Biochemist: The target is a DUF4312 family protein from Clostridiaceae, possibly just one domain of it, and the binder is a 90-residue minibinder.

Target sequence: MNEELLKEKTLSLTISSEGKTMEELYNSILLKLRKEVYAKAGGYLIQMVPLSFVVKDYHTEEKIEKFLLLFLPKKRVKYFLTAEITVKVKILNSIR

Starting binder: QSLESFSEAELELIAAIEPLARRMVRYRREQGGNPRRFSFSFEYLRRLAREYIRENGEDEDEDEEEIEEILDRMQFVMLRIVLRVYLESQ

This is the structural model for those sequences.
Amino acid sequence: MNEELLKEKTLSLTISSEGKTMEELYNSILLKLRKEVYAKAGGYLIQMVPLSFVVKDYHTEEKIEKFLLLFLPKKRVKYFLTAEITVKVKILNSIR
Amino acid sequence: QSLESFSEAELELIAAIEPLARRMVRYRREQGGNPRRFSFSFEYLRRLAREYIRENGEDEDEDEEEIEEILDRMQFVMLRIVLRVYLESQ
Repeated sequence: MNEELLKEKTLSLTISSEGKTMEELYNSILLKLRKEVYAKAGGYLIQMVPLSFVVKDYHTEEKIEKFLLLFLPKKRVKYFLTAEITVKVKILNSIR
Repeated sequence: QSLESFSEAELELIAAIEPLARRMVRYRREQGGNPRRFSFSFEYLRRLAREYIRENGEDEDEDEEEIEEILDRMQFVMLRIVLRVYLESQ
């Protein structure tokens, strides 16, 4: 492989998402991460390697359905995460 | 959902390092004070996984470049595991 065409750079990206389950939340975070990395790579992306993450904010919101069933209230929970994720990317630059 | 992209050996690697990731996440939370400022570096997990491959592979033929390629494939799975473990510990 020609090393002059292959470049590495490090990106730090702040990603926020929410979900009704923890699994939905972390899958959404990972999806957004891939999209942001693809958008910001600046060339043909060959590989993305996560290096670290930093939690900027994590919290939940609880909602109770109060008027539908007084004797059987239901909690609904949403999970929110904002994280700064640092990735190393390997990019193939154009030879033009 | 179930990825057929990992070999049996790679799945065994994931299973071997998952408990360590859980302990590292717990340790980092307990030492760090502010739980909303949690941070995590993958360098230590990658080092442990490398040692696992060296000790448990059918190993005469794997050179360091092959090991690094395996670890690169695993690194995104490790991120997913650490995120899940962090959220479960909240």

Where is the site?

Structural biologist: It spans a helical face of the target, from Met22 to Arg34, and neighbouring strands, chiefly Gln47 to Tyr58. The structures and binding effects, however believable, are computed rather than measured.

Biochemist: I'll name mutations by binder residue, and you give their partners on the target. What does Tyr86→Glu do?

Structural biologist: Tyr86, in the binder's third helix, rests on Val55. The mutation is predicted to weaken binding greatly. No reliable complex emerges, probably because a charge suits that nonpolar surface poorly.

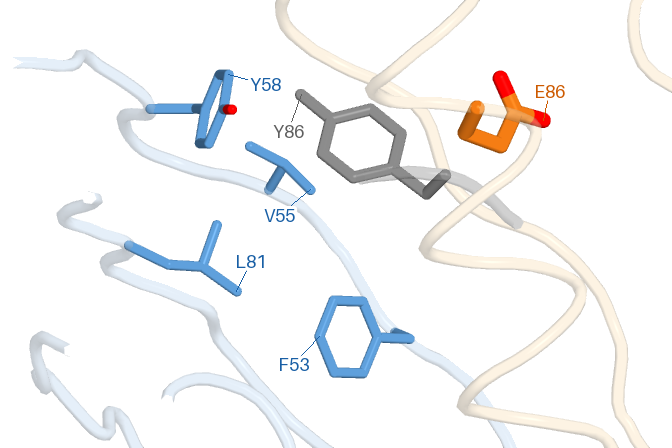
Tyr86→Glu near target Phe53, Val55, Tyr58 and Leu81, with the old side chain gray, the new one orange and target residues blue. Throughout, dashed lines are the polar contacts of just the one model drawn; the discussion ignores those that don't recur across predictions.

Biochemist: And Leu87→Gln, next door?

Structural biologist: Leu87 nestles among Met22, Leu25, Tyr26 and Tyr58. Glutamine is expected to hurt badly. The binder's placement becomes uncertain, suggesting that this hydrophobic pocket resists a polar amide.

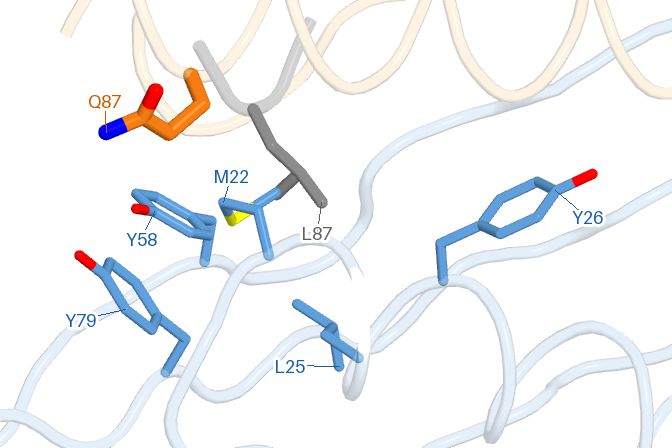
Leu87→Gln beside target Met22, Leu25, Tyr26 and Tyr58.

Biochemist: What about Ser39→Gly?

Structural biologist: Ser39, on the binder's strand, lies against Val54. This mutant is predicted to weaken binding sharply. Glycine only grazes the target, and binder Phe38 loses its packing on Phe53 and Val55. Added flexibility may loosen the strand.

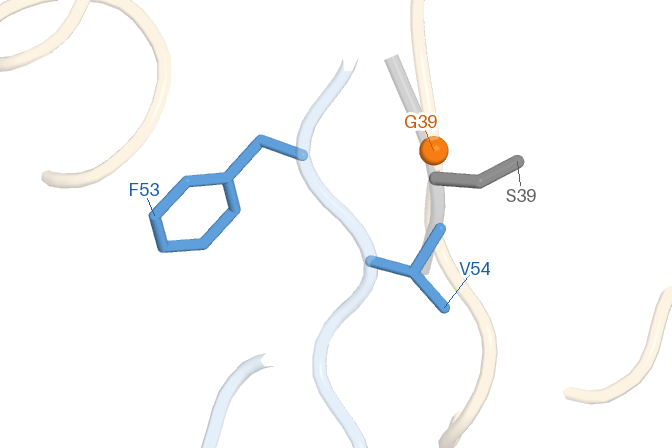
Ser39→Gly with target Phe53 and Val54.

Biochemist: Phe42→Tyr/Arg80→Lys?

Structural biologist: Phe42, in the second helix, covers Pro50 through Phe53 and shares a backbone hydrogen bond with Leu51. Arg80, in the third, leans on Tyr26 and Leu30. Together they are expected to hurt considerably. Lys80 keeps those partners and hydrogen-bonds to Asn27, but Tyr42 shifts toward Val49 and loses the backbone bond. The hydroxyl may fit poorly, though neither mutation is isolated.

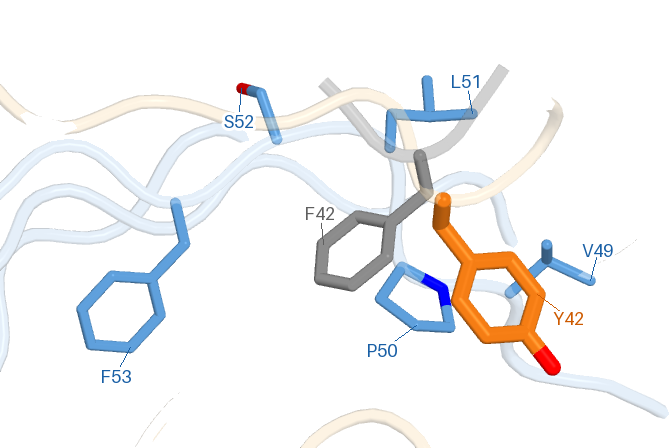
Phe42→Tyr along target Val49 to Phe53.

Biochemist: How does Gln75→Glu fare?

Structural biologist: Gln75, in the third helix, touches Val49 and Pro50 and hydrogen-bonds to the Pro50 backbone. Predicted binding is essentially unchanged, so the start remains the running best. Glutamate makes only glancing contact, suggesting that the bond is dispensable.

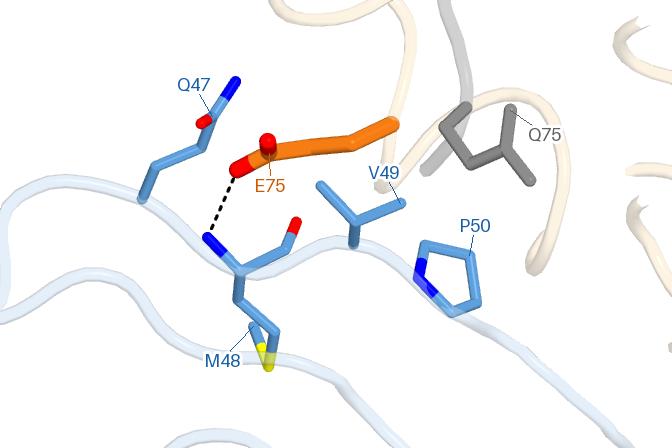
Gln75→Glu near target Gln47 to Pro50.

Biochemist: And Phe42→His/Val82→Met?

Structural biologist: Phe42 lies along Pro50 to Phe53, while Val82 just brushes Phe53. The pair is predicted to weaken binding severely, with no dependable docking. Histidine may be too polar here, but methionine could contribute.

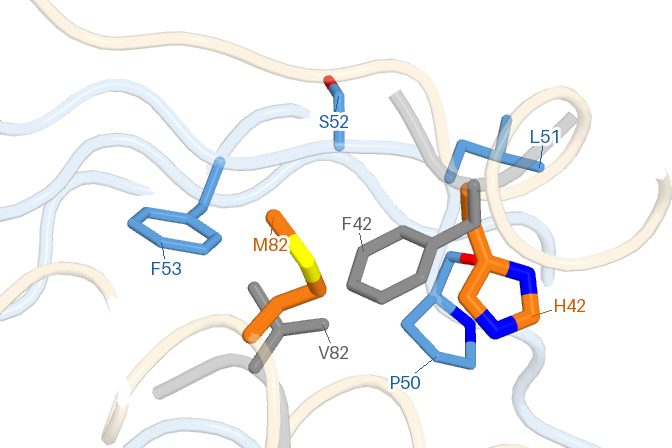
Phe42→His/Val82→Met with target Pro50 to Phe53.

Biochemist: What about Phe42→Met alone?

Structural biologist: Replacing the ring on that same stretch is expected to hurt. Methionine retains Pro50, Leu51 and the backbone bond but loses Ser52 and Phe53. A slender chain apparently covers this surface less well.

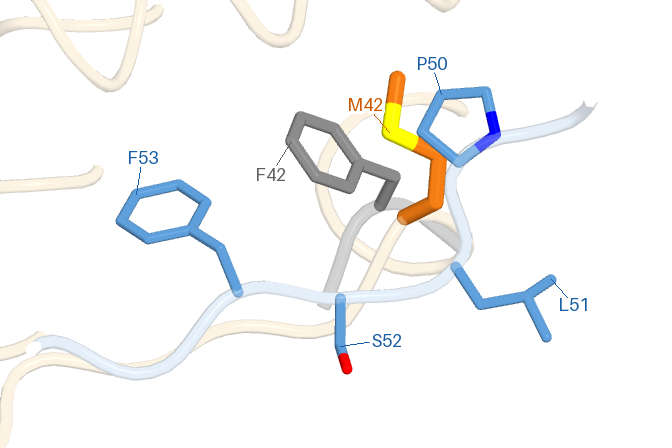
Phe42→Met against target Pro50 to Phe53.

Biochemist: Arg37→Asn/Arg80→Met?

Structural biologist: Arg37, in a loop, hardly reaches Val55, and Arg80 lies across Tyr26 and Leu30. This mutant is predicted to weaken binding markedly. It has no trustworthy pose, and the contacts don't reveal which mutation matters.

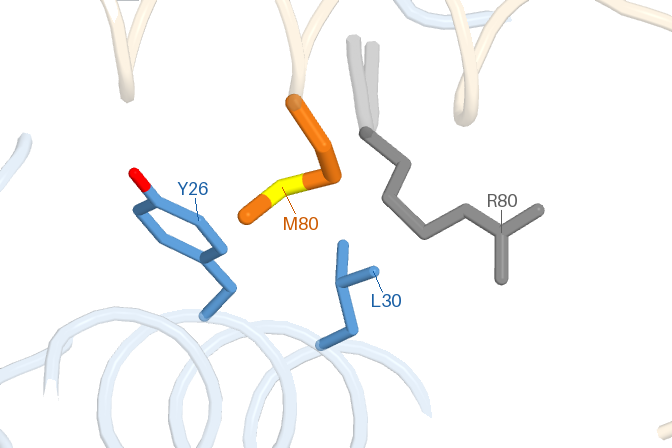
Arg80→Met beside target Tyr26 and Leu30.

Biochemist: What happens with Ser39→Leu/Phe76→Gln?

Structural biologist: Ser39 meets Val54, and Phe76, in the third helix, contacts Leu30, Arg34 and Met48. The combination is expected to hurt greatly, leaving the complex ill-defined. Leucine might crowd the strand, or glutamine might be too polar for its surroundings.

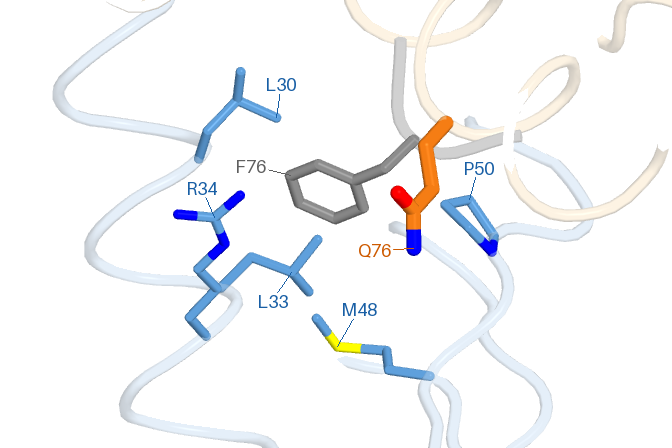
Phe76→Gln, overlaid on the earlier design's pose, near target Leu30, Arg34 and Met48.

Biochemist: And Phe42→Trp/Arg84→Leu?

Structural biologist: Phe42 spans Pro50 to Phe53, and Arg84 rests on Tyr26. These are predicted to weaken binding drastically. No convincing arrangement appears. Tryptophan may be too bulky, although losing the arginine could also matter.

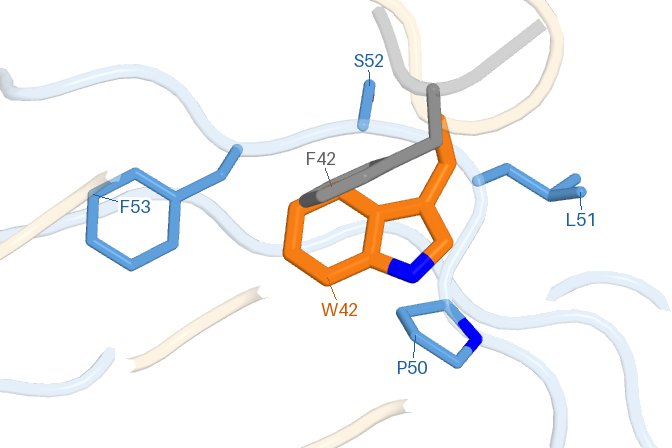
Phe42→Trp with target Pro50 to Phe53.

Biochemist: Leu83→Met/Leu87→Met?

Structural biologist: Leu83 touches Leu30 and Phe53, a helical turn from Leu87 in the Met22, Leu25, Tyr26 and Tyr58 pocket. The pair is predicted to strengthen binding and becomes the running best. Met87 keeps its partners, Met83 adds Tyr26 and Ile29, and binder Leu79 gains Phe53 and Ile85. Longer, flexible hydrophobic chains probably fill the groove better, though the credit can't be divided.

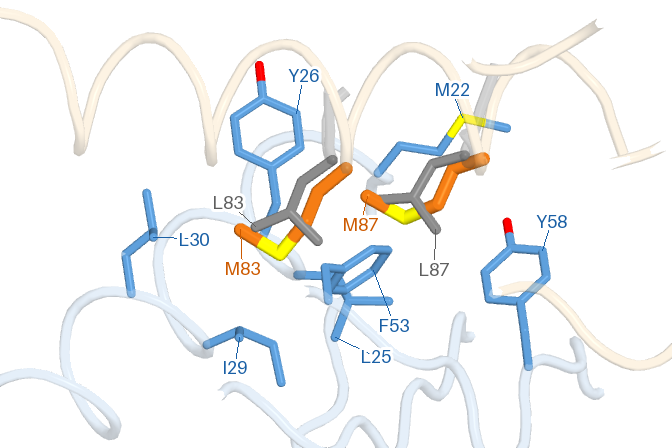
Leu83→Met/Leu87→Met among target Met22, Leu25, Tyr26, Ile29, Leu30, Phe53 and Tyr58.

Biochemist: On that background, Phe76→Val?

Structural biologist: Phe76 now contacts Leu30 and Met48. Valine is expected to help, and is carried forward. It only skims Met48 and Pro50, while binder Asp72 gains a salt bridge to target Lys90. Shedding the ring may let the helix settle, though the contacts don't establish that.

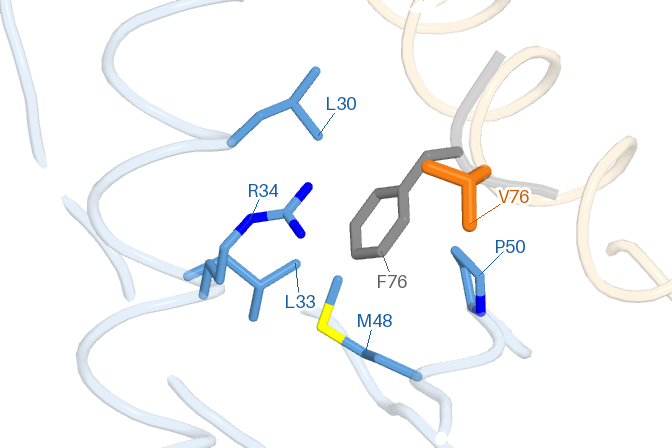
Phe76→Val near target Leu30, Met48 and Pro50.

Biochemist: What about Phe40→Asn/Leu79→Pro?

Structural biologist: Phe40 pairs its strand backbone with Phe53, and Leu79 sits against Leu30, Pro50, Phe53 and Ile85. This mutant is predicted to weaken binding profoundly, with no credible pose. Proline likely disrupts the helix and its packing, though asparagine may share the blame.

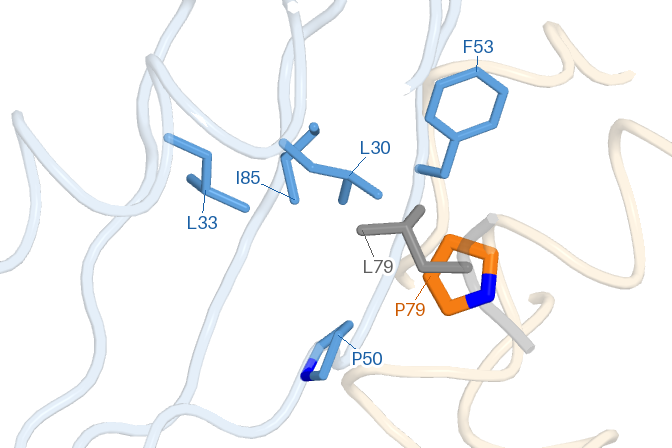
Leu79→Pro, overlaid on the earlier design's pose, near target Leu30, Pro50, Phe53 and Ile85.

Biochemist: Phe42→Gln/Asp72→Glu?

Structural biologist: Phe42 holds Pro50 through Ser52, while Asp72, in the third helix, touches Gln47 and Val49 and pairs with Lys90. The mutant is expected to hurt substantially. Gln42 finds no lasting partner, Glu72 scarcely meets Gln47, and the binder shifts, losing the backbone bonds from its residues 38 and 40. Removing the hydrophobic anchor is a plausible cause, but it isn't isolated.

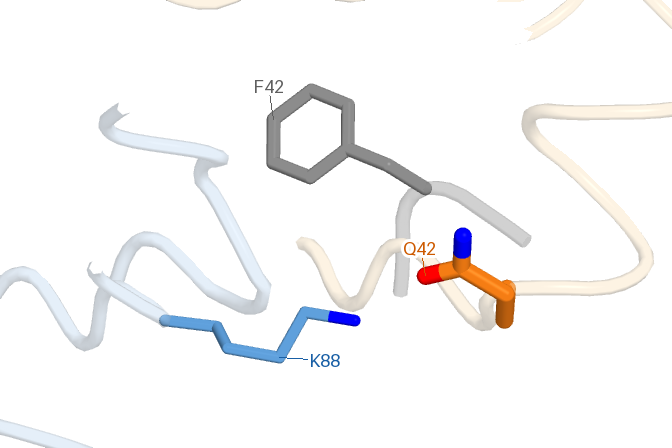
Phe42→Gln, with the old binder overlaid on the new pose, near target Lys88.

Biochemist: And Phe40→Thr?

Structural biologist: Phe40 supplies that backbone bond to Phe53. Threonine is expected to make little difference and isn't kept. The bond survives, and threonine suits strands, so the backbone seems to matter more than the ring.

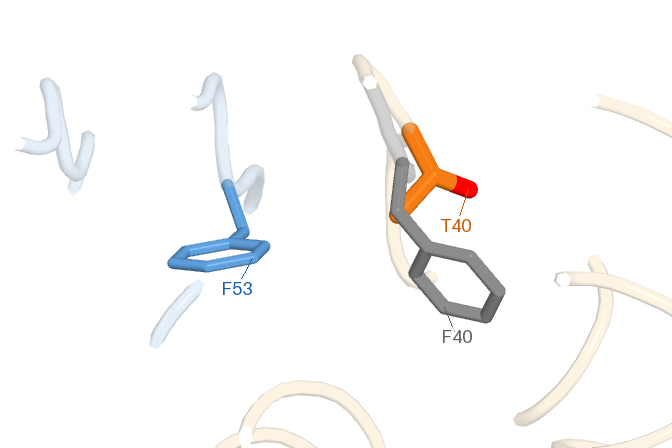
Phe40→Thr beside target Phe53.

Biochemist: Glu88→Asp?

Structural biologist: Glu88, near the third helix's end, only brushes Met22. Predicted binding stays about level, and the running best stands. Aspartate is equally peripheral, so shortening the chain probably costs little.

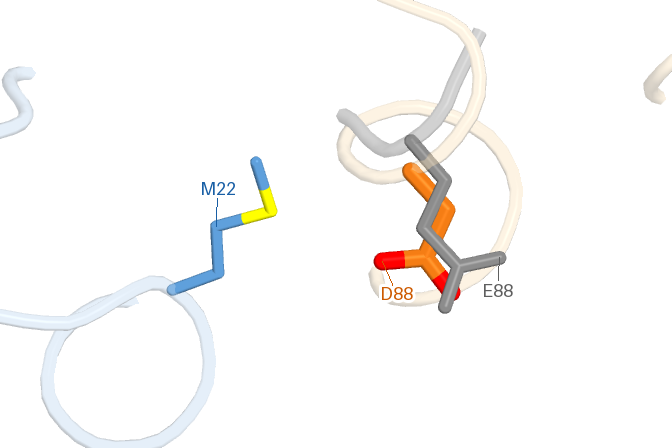
Glu88→Asp near target Met22.

Biochemist: How about Gln75→Trp?

Structural biologist: Gln75 touches Val49 and bonds to the Pro50 backbone. Tryptophan is predicted to weaken binding strongly. It reaches Arg34, Met48 and Pro50, but binder Leu79 loses Pro50 and the Lys90 salt bridge disappears. Since glutamate was tolerated, bulk is a likelier cause than the missing hydrogen bond.

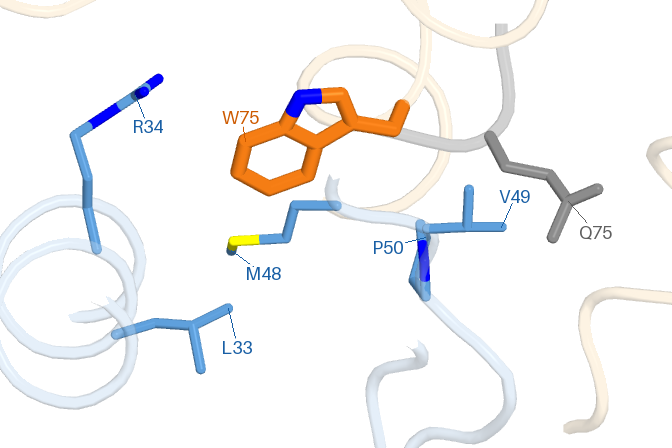
Gln75→Trp near target Arg34, Met48, Val49 and Pro50.

Biochemist: And Asp72→Ala?

Structural biologist: Asp72 contacts Gln47 and Val49 and forms the bridge to Lys90. Alanine is expected to help, giving a new running best. It keeps only Gln47, while binder Phe42 regains Phe53. Perhaps a small, helix-friendly residue is worth more than a salt bridge that costs the carboxylate some of its water.

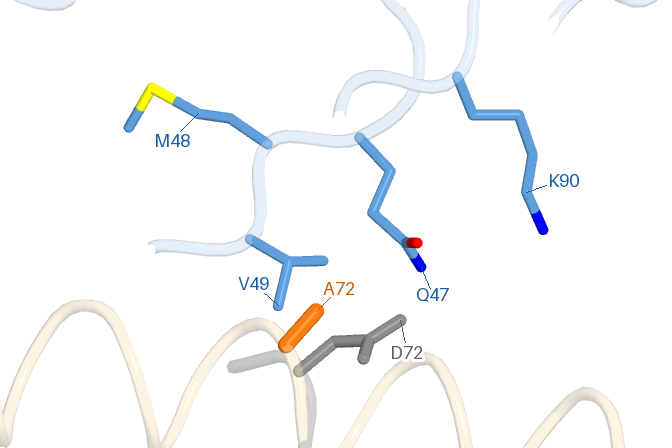
Asp72→Ala near target Gln47, Val49 and Lys90.

Biochemist: Val76→Leu?

Structural biologist: Val76 now rests on Pro50. Leucine leaves predicted binding much the same and isn't adopted. It also meets Pro50, suggesting that either modest aliphatic chain serves.

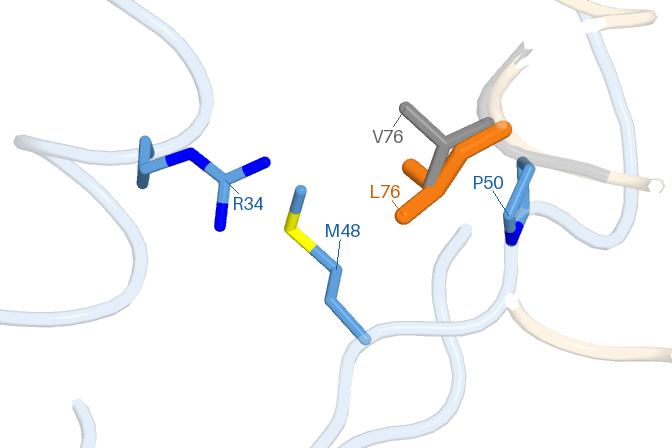
Val76→Leu near target Arg34, Met48 and Pro50.

Biochemist: Which design comes out best overall?

Structural biologist: The one with Asp72→Ala/Phe76→Val/Leu83→Met/Leu87→Met. It is predicted to bind far more strongly than the start, with a confidently modelled interface.

Final binder: QSLESFSEAELELIAAIEPLARRMVRYRREQGGNPRRFSFSFEYLRRLAREYIRENGEDEDEDEEEIEEILARMQVVMLRIVMRVYMESQ

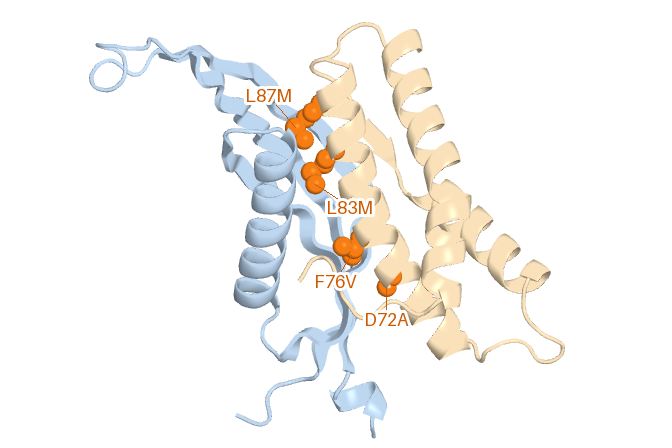
The final complex, with the target pale blue, the binder pale orange and side chains that differ from the start as orange spheres.

Biochemist: So what does this target want from a binder?

Structural biologist: The predictions favor backbone pairing from binder residues 38, 40 and 42 to target Val55, Phe53 and Leu51. Phenylalanine is preferred at 42 and serine over glycine at 39, while 40 also accepts threonine.

Alongside, they favor a hydrophobic helical face on the binder: Leu79, Met83 and Met87 filling the groove lined by target Tyr26, Leu30, Phe53 and Tyr58, with binder Tyr86 covering target Val55. Alanine suits binder position 72, valine or leucine 76, and glutamine or glutamate 75. The arginines at 80 and 84 are safest retained, though neither is changed alone.

They disfavor charge at 86, a polar amide at 87, great bulk at 75 and, probably, proline within the helix.